# Mutating a minibinder against a carboxymuconolactone decarboxylase family protein

The target is a carboxymuconolactone decarboxylase family protein from uncultured Pseudoteredinibacter sp.

Target sequence: MEYFPIMLEEDFEQTYPEIHREVCEVLGMGFVPNIFRCLTNVSPELALASWGMVKNNLCGGELSRVSKEILFSYIAFKRNCQYCHVAHHAMALKFGHDDQDIIEIVNDIESVRNPVLKSVLQFADVCMAHDFNASVEMYEDLEDIGLEKEEIIELIGMVSCSLYMVNLADSLSVDIDKRFTDYTENAA

Starting binder: MTREELRERLDYRVWFYYFFQPEGNYSTPEELVEYIVRKMKERGEEPTEEEIEIIREIVEENADYLI

Predicted complex (target, then binder):
């Protein structure tokens, strides 16, 4: 028995039908992933706050969903979070990115052909550095590649959201959803 | 500004607007060029005919990836 068990999806839907529908439709995968059903079982307030982070940062805003899924998957890989890496790799594929591109990004950021994507992933590396300290030059560099202030804050929010979710998934030892694993194994 | 400097700037614009694509694939280079030009206009960056030609060159050179 898991220390933090995952609520069965039918029990989740029966208890929280409006949230179940919202997650299925807004996250866009047609089910409520294990991490939210795990959190709900022990702290509905934390689950709702965590969904709010994902809903507003990943599923909304001006930056494309596929670009934020790639960013999330990258951060998860760099932090060795298997749960988030598999989940967001699957969602990147669903929202329109090639499996080989995602693999190449993870293996060799320096060879990434899209220079804006490369810069965004490098920004994530900077944010994850042990001695990270923001600077005006950092914001100027992002503006030079085409981001406006509103998009820069969205990017910062997405990095923060990714790190938050990675830490939760790892700390909870949440099992990877088979529906994500099946998606990545069958993509090609 | 030299043509080469302008091309470098527009290269970032092409890849930036491509990065904002939610569904990924365009069927033709011309469809992507039209999208990029529309996005630039929405942001007040009125591209000249020379700039549009440079954008087209960049898209066509990278069509194996972008399309």
């Amino acid at each position: 028995m898991e220390y933090f068990p995952i609520m069965l999806e039918e029990d989740f839907e029966q208890t929280y039908p409006e949230i179940h529908r919202e997650v299925c439709e807004v996250l866009g995968m047609g089910f409520v992933p294990n991490i939210f059903r795990c959190l709900t079982n022990v702290s509905p307030e934390l689950a709702l706050a965590s969904w709010g982070m994902v809903k507003n940062n990943l599923c909304g805003g001006e930056l494309s969903r596929v670009s934020k899924e790639i960013l999330f998957s990258y951060i998860a890989f760099k932090r060795n979070c298997q749960y988030c890496h598999v989940a967001h790799h699957a969602m990147a594929l669903k929202f329109g990115h090639d499996d080989q591109d995602i693999i190449e990004i993870v293996n060799d950021i320096e060879s990434v052909r899209n220079p804006v994507l490369k810069s965004v992933l490098q920004f994530a590396d900077v944010c994850m550095a042990h001695d990270f300290n923001a600077s005006v030059e950092m914001y100027e560099d992002l503006e030079d590649i085409g981001l406006e202030k509103e998009e820069i804050i969205e990017l910062i929010g997405m990095v923060s959201c990714s790190l938050y979710m990675v830490n939760l998934a790892d700390s909870l030892s949440v099992d990877i959803d088979k529906r994500f694993t099946d998606y990545t194994e069958n993509a090609a | 500004m030299t043509r080469e400097e302008l091309r470098e700037r527009l290269d970032y614009r092409v890849w930036f607007y491509y990065f904002f694509q939610p569904e990924g694939n365009y069927s033709t280079p011309e469809e992507l060029v039209e999208y990029i030009v529309r996005k630039m206009k929405e942001r007040g960056e009125e591209p000249t005919e020379e700039e549009i030609e440079i954008i087209r060159e960049i898209v066509e050179e990278n069509a194996d990836y972008l399309i």

All structures and binding outcomes here are computed predictions, untested by experiment.

## Tyrosine 18 to tryptophan, asparagine 25 to lysine

Q: What happens when the binder gains a larger ring in helix 1 and a positive charge in the following loop?

A: The modelled interaction gets much stronger, and this design becomes the template for further mutations. Neither old residue holds a steady contact, while Trp18 grazes target Asn114 and Lys25 grazes target His97. Binder Gln21 also gains a hydrogen bond to the backbone of target Glu62. These modest changes do not fully explain the gain.

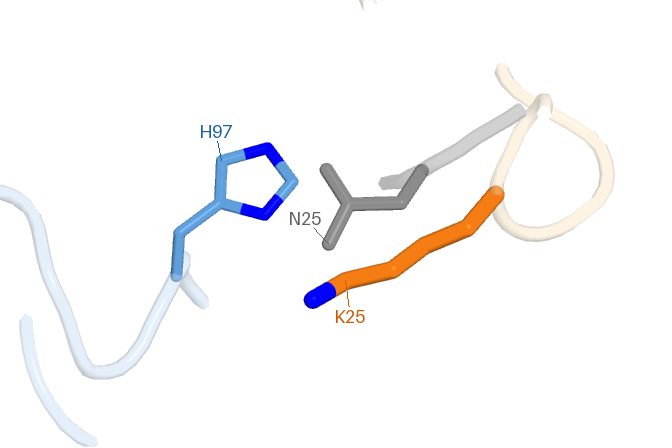
Asparagine 25 to lysine near target His97, with the old binder overlaid on the new pose (old side chain gray, new orange, target blue). These views use one predicted model apiece and draw its polar contacts as dashes; only those that persist from model to model count as bonds in the text.

## Phenylalanine 16 to leucine, phenylalanine 20 to lysine, asparagine 62 to aspartate

Q: How does the binder respond to replacing two helix 1 rings and adding an acid to helix 3?

A: Predicted binding is greatly impaired, with no reliable placement on the target, so the template stays. There, both rings rest on target Leu63 and Val116, and Asn62 hydrogen-bonds to target Arg113. Lysine's charge probably suits that hydrophobic surface poorly, though its effect is not isolated.

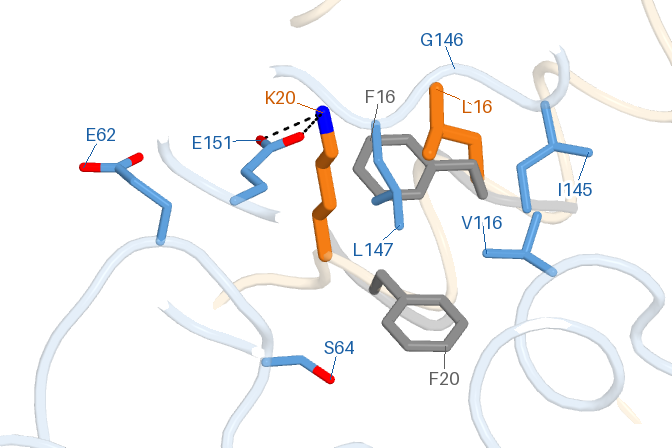
Phenylalanine 20 to lysine and phenylalanine 16 to leucine, with target Ser64, Val116 and Leu147.

## Arginine 43 to lysine, asparagine 62 to aspartate, aspartate 64 to valine

Q: What comes of changing these polar residues in binder helices 2 and 3?

A: The modelled interaction gets much weaker, and the mutations are dropped. Template Arg43 forms salt bridges with target Glu148 and Glu151, while Asn62 and Asp64 hold target Arg113. Disturbing both polar sites may be responsible, but the new contacts are too uncertain to read.

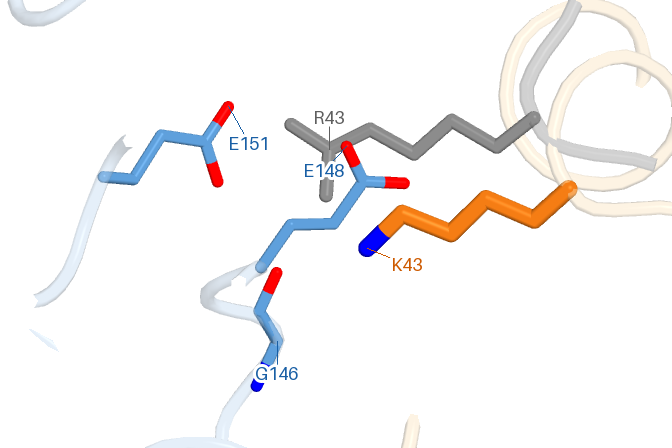
Arginine 43 to lysine, overlaid on the template's pose beside target Gly146, Glu148 and Glu151.

## Tryptophan 15 to threonine, arginine 43 to glutamine

Q: What do smaller, neutral side chains do in binder helices 1 and 2?

A: They are predicted to impair binding severely, leaving no dependable pose, and the template stands. Binder Trp15 lies against target Arg113, Asn114 and Pro115. Threonine probably cannot cover that stretch, and glutamine cannot form Arg43's salt bridges.

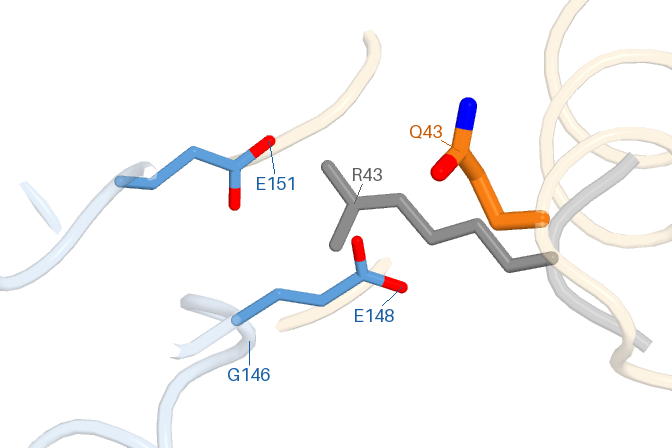
Arginine 43 to glutamine, overlaid on the template's pose beside target Glu148 and Glu151.

## Phenylalanine 16 to lysine, arginine 43 to isoleucine

Q: What if a positive charge moves from binder helix 2 to helix 1?

A: The modelled interaction weakens sharply, and the step is discarded. Lys16 pairs with target Glu151 and hydrogen-bonds to the backbone of Gly146, as binder Arg43 does in the template, while Ile43 makes no lasting contact. The ring's packing against target Leu63, Val116 and Leu147 is gone, suggesting that the binder merely relocates polar contacts while sacrificing hydrophobic ones.

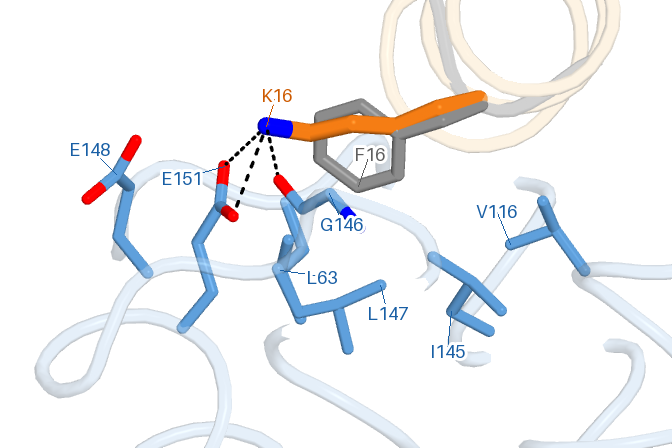
Phenylalanine 16 to lysine, with target Val116, Gly146, Leu147 and Glu151.

## Arginine 13 to glutamate, proline 22 to valine

Q: How does the binder fare with a charge reversed in helix 1 and a loop proline replaced?

A: Predicted binding is much weaker, so the template is unchanged. Arg13 brushes target Asp144, Ile145 and Gly146, whereas Glu13 disengages, perhaps repelled by the aspartate. Pro22 sits against target Ser64, which Val22 only skims.

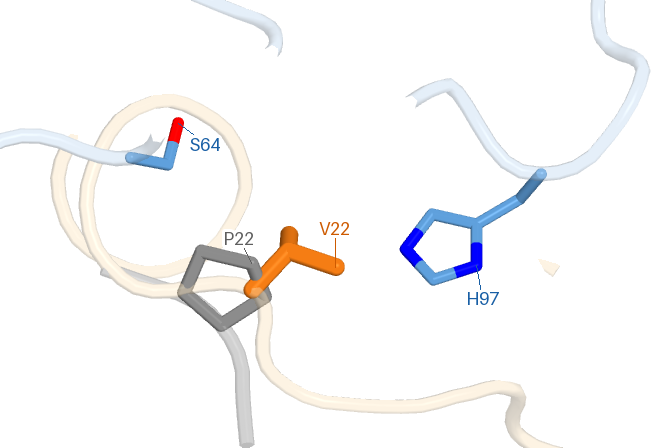
Proline 22 to valine, with target Ser64 and His97.

## Phenylalanine 20 to methionine, glutamine 21 to histidine

Q: What follows from changing the neighbors where binder helix 1 meets the loop?

A: The pair is predicted to improve binding and enters the template. Met20 keeps the backbone hydrogen bond with target Ser64 and the packing on Leu63, Ser67, Val116 and Val120, though not Leu117. His21 preserves hydrogen bonds to target Glu62 and Glu151 and adds packing against Glu62. Methionine's flexibility or histidine's ring may give a closer fit.

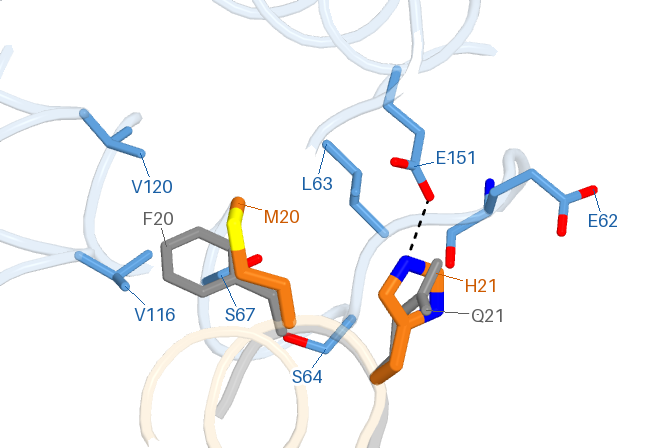
Phenylalanine 20 to methionine and glutamine 21 to histidine, with target Glu62, Leu63 and Val116.

## Phenylalanine 19 to leucine, methionine 20 to phenylalanine

Q: What if the ring shifts one position along binder helix 1?

A: The modelled interaction gets much weaker, and neither mutation is kept. Phe20 reaches additional target residues, Leu147 and Leu155, but Leu19 trades target Ile70 for Val116, and binder Tyr65 releases target Asp101. Since earlier templates carry Phe20, suspicion falls on the loss of Phe19.

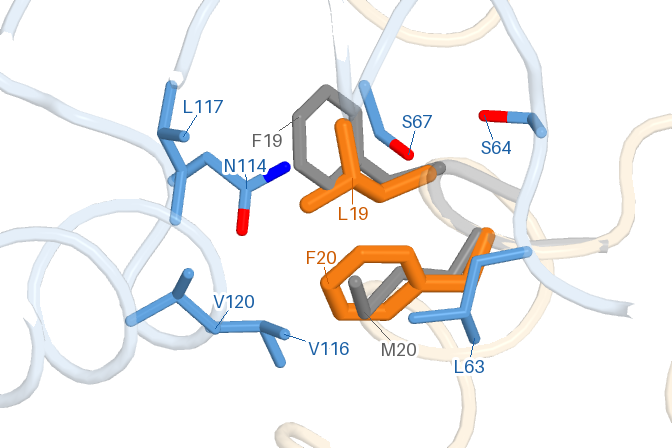
Methionine 20 to phenylalanine and phenylalanine 19 to leucine, with target Ser67, Val116 and Leu117.

## Arginine 13 to leucine, methionine 20 to serine, tyrosine 65 to methionine

Q: How do these polarity changes in binder helices 1 and 3 play out?

A: They greatly impair predicted binding, giving no trustworthy pose, and are set aside. Template Arg13 now hydrogen-bonds to the backbone of target Asp144 and Ile145, which leucine's side chain cannot do. Serine probably underfills Met20's hydrophobic site, and Met65 lacks the ring that meets target Asp101 and Arg113.

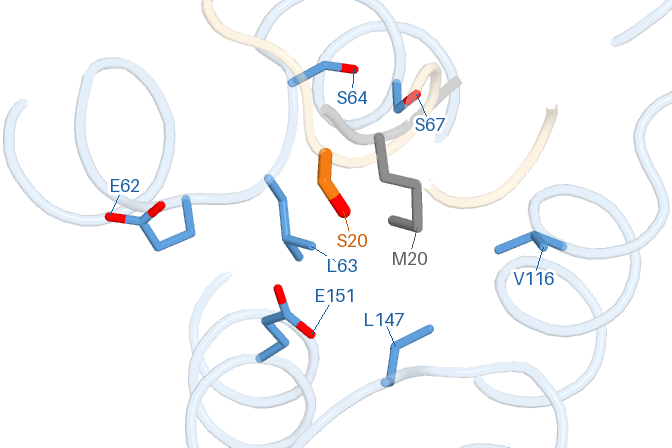
Methionine 20 to serine, with target Leu63, Ser64, Ser67 and Val116.

## Phenylalanine 19 to leucine, methionine 20 to alanine

Q: What does shrinking both side chains at the end of binder helix 1 do?

A: The modelled interaction becomes far weaker, so the template remains. Both positions still hydrogen-bond to target Ser64, but Ala20 loses methionine's packing and Leu19 again misses target Ile70. Binder Arg13 also loses its hydrogen bonds. Backbone bonding apparently cannot substitute for hydrophobic bulk here.

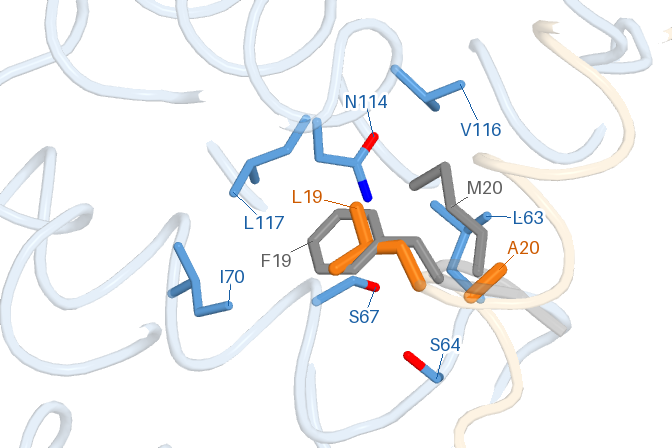
Phenylalanine 19 to leucine and methionine 20 to alanine, with target Ser64, Ile70 and Val116.

## Tyrosine 12 to methionine, arginine 13 to valine

Q: How do nonpolar replacements suit the middle of binder helix 1?

A: They are predicted to impair binding heavily and are not adopted. With no reliable pose, only the template offers clues: Tyr12 covers target Pro115 and Ile145, and Arg13 donates hydrogen bonds that valine's side chain cannot. Either loss could matter.

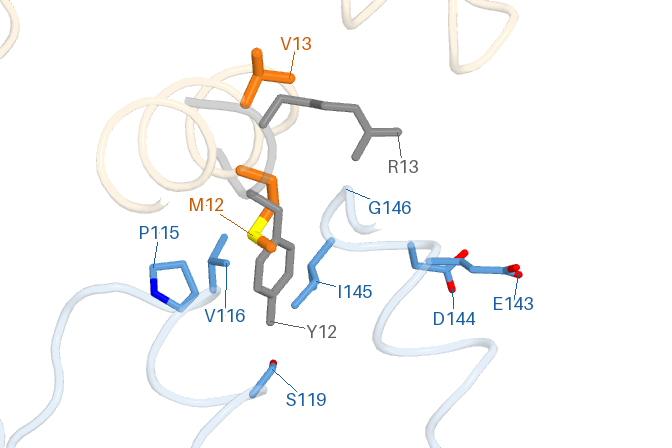
Tyrosine 12 to methionine and arginine 13 to valine, with target Pro115, Asp144 and Ile145.

## Serine 27 to lysine, proline 29 to valine, tyrosine 35 to histidine

Q: What results from altering binder helix 2 and the loop before it?

A: The modelled interaction gets stronger, and all three mutations join the template. None of these positions steadily touches the target before or after, so contacts do not explain the gain. An effect on the binder's own fold is possible.

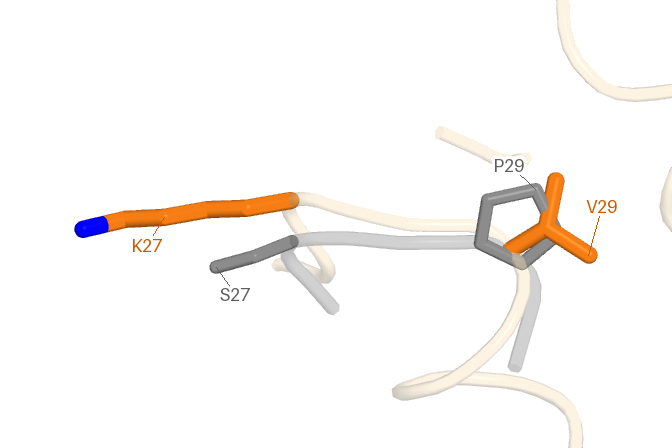
Serine 27 to lysine and proline 29 to valine, with no target residue near enough to draw.

## Arginine 13 to leucine, tryptophan 15 to isoleucine, histidine 21 to asparagine

Q: What happens with smaller residues along binder helix 1 and just beyond it?

A: Predicted binding falls steeply, the pose becomes uncertain, and the template is retained. The step removes Arg13's hydrogen-bonding group, Trp15's ring over target Asn114, Pro115 and Val116, and His21's ring against target Glu62. Their contributions cannot be separated.

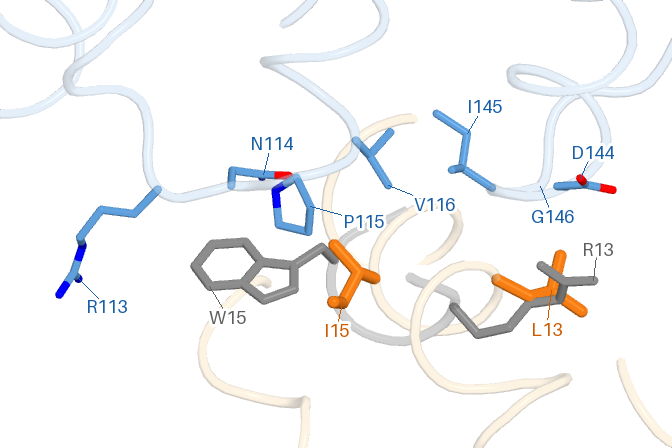
Tryptophan 15 to isoleucine and arginine 13 to leucine, with target Pro115, Val116 and Asp144.

## Phenylalanine 16 to asparagine, tyrosine 65 to phenylalanine

Q: What if binder helix 1 gains an amide while helix 3 sheds a hydroxyl?

A: The modelled interaction gets weaker, and the template stays. Asn16 still touches target Ile145 and hydrogen-bonds to the backbone of Gly146, but leaves Val116 and Leu147. Phe65 keeps target Arg113 and adds Ile102 and Glu104, which may partly offset the lost packing.

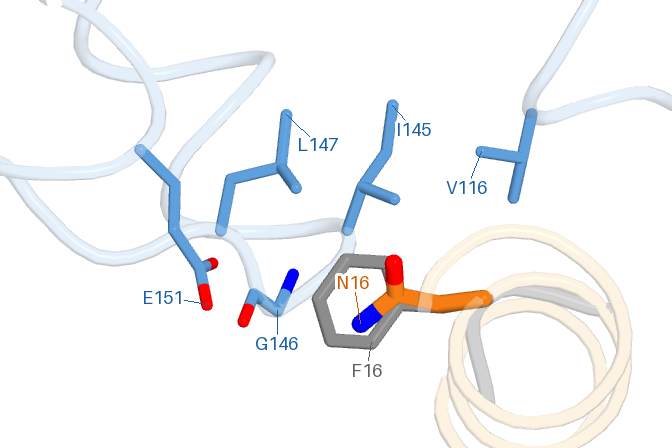
Phenylalanine 16 to asparagine, with target Val116, Ile145, Gly146 and Leu147.

## Tryptophan 15 to valine, phenylalanine 19 to asparagine

Q: What is the effect of replacing rings one turn apart on binder helix 1?

A: The step is predicted to impair binding greatly and is discarded. No credible pose emerges. In the template, these rings cover target residues including Pro115, Val116, Leu117 and Ile70, a surface that short valine and polar asparagine probably match poorly.

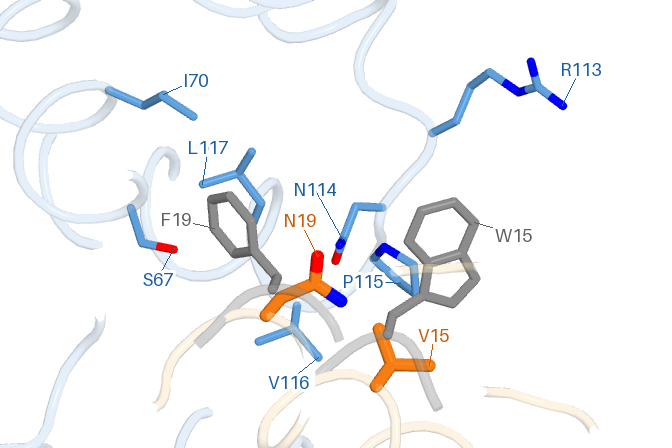
Phenylalanine 19 to asparagine and tryptophan 15 to valine, with target Ile70, Pro115 and Leu117.

## Tryptophan 15 to arginine, arginine 43 to tyrosine

Q: Can these positions in binder helices 1 and 2 exchange aromatic and charged character?

A: The modelled interaction gets far weaker, with no settled pose, so the template holds. Size alone seems insufficient: arginine lacks tryptophan's broad nonpolar face for target Pro115, and tyrosine offers no charge to target Glu148 and Glu151.

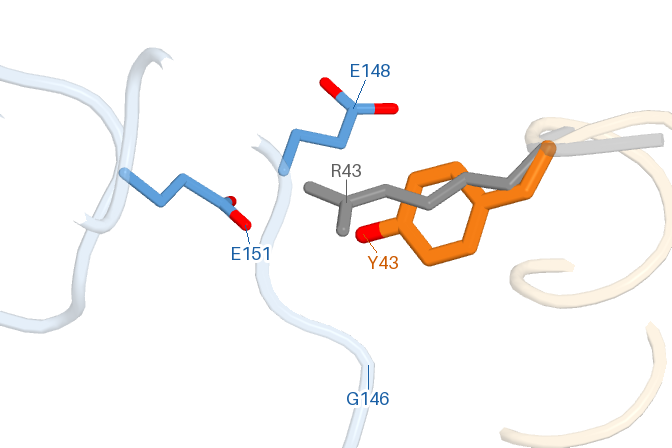
Arginine 43 to tyrosine, overlaid on the template's pose beside target Glu148 and Glu151.

## Arginine 13 to glutamine, arginine 43 to lysine

Q: Can other polar residues stand in for these arginines in binder helices 1 and 2?

A: Together they are predicted to impair binding severely, and neither is kept. Gln13 disengages from the target backbone. Lys43 retains target Gly146 and Glu148 but loses the salt bridge to Glu151. Arginine's forked tip probably spans neighboring acceptors better than either replacement.

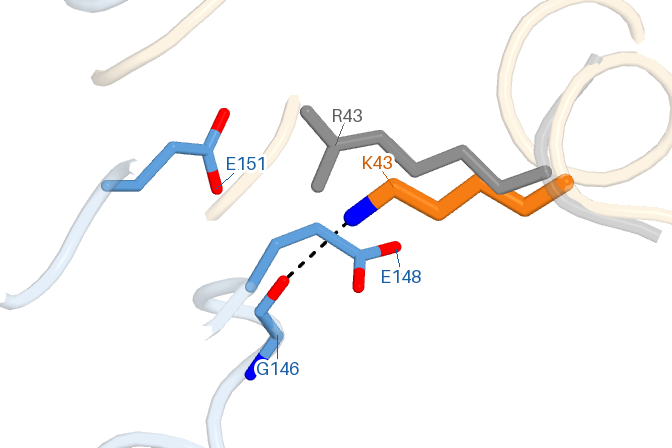
Arginine 43 to lysine, with target Gly146, Glu148 and Glu151.

## The resulting binder and what the target wants

The best design has much stronger predicted binding than the start. It carries Trp18, Met20, His21, Lys25, Lys27, Val29 and His35.

Final binder: MTREELRERLDYRVWFYWFMHPEGKYKTVEELVEHIVRKMKERGEEPTEEEIEIIREIVEENADYLI

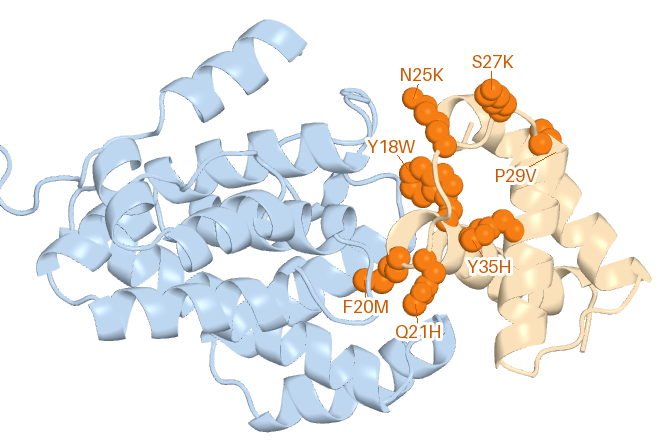
The final complex, with the target pale blue, the binder pale orange and side chains that differ from the start as orange spheres.

Because mutations always come in groups, individual preferences are inferences. The predictions favor a bulky hydrophobic face on binder helix 1: Tyr12 and Trp15 over target Pro115, Phe16 against target Val116 and Leu147, Phe19 reaching target Ile70, and Met20 against target Leu63 and Val120.

Around that face, they favor matched polar partners: binder Arg13 for the backbone of target Asp144 and Ile145, binder His21 for target Glu62 and Glu151, binder Arg43 for target Glu148 and Glu151, and binder Asn62 and Asp64 for target Arg113. They disfavor small, polar or charged replacements on the hydrophobic face, and combinations that replace binder Arg13 or Arg43, even when the charge is preserved.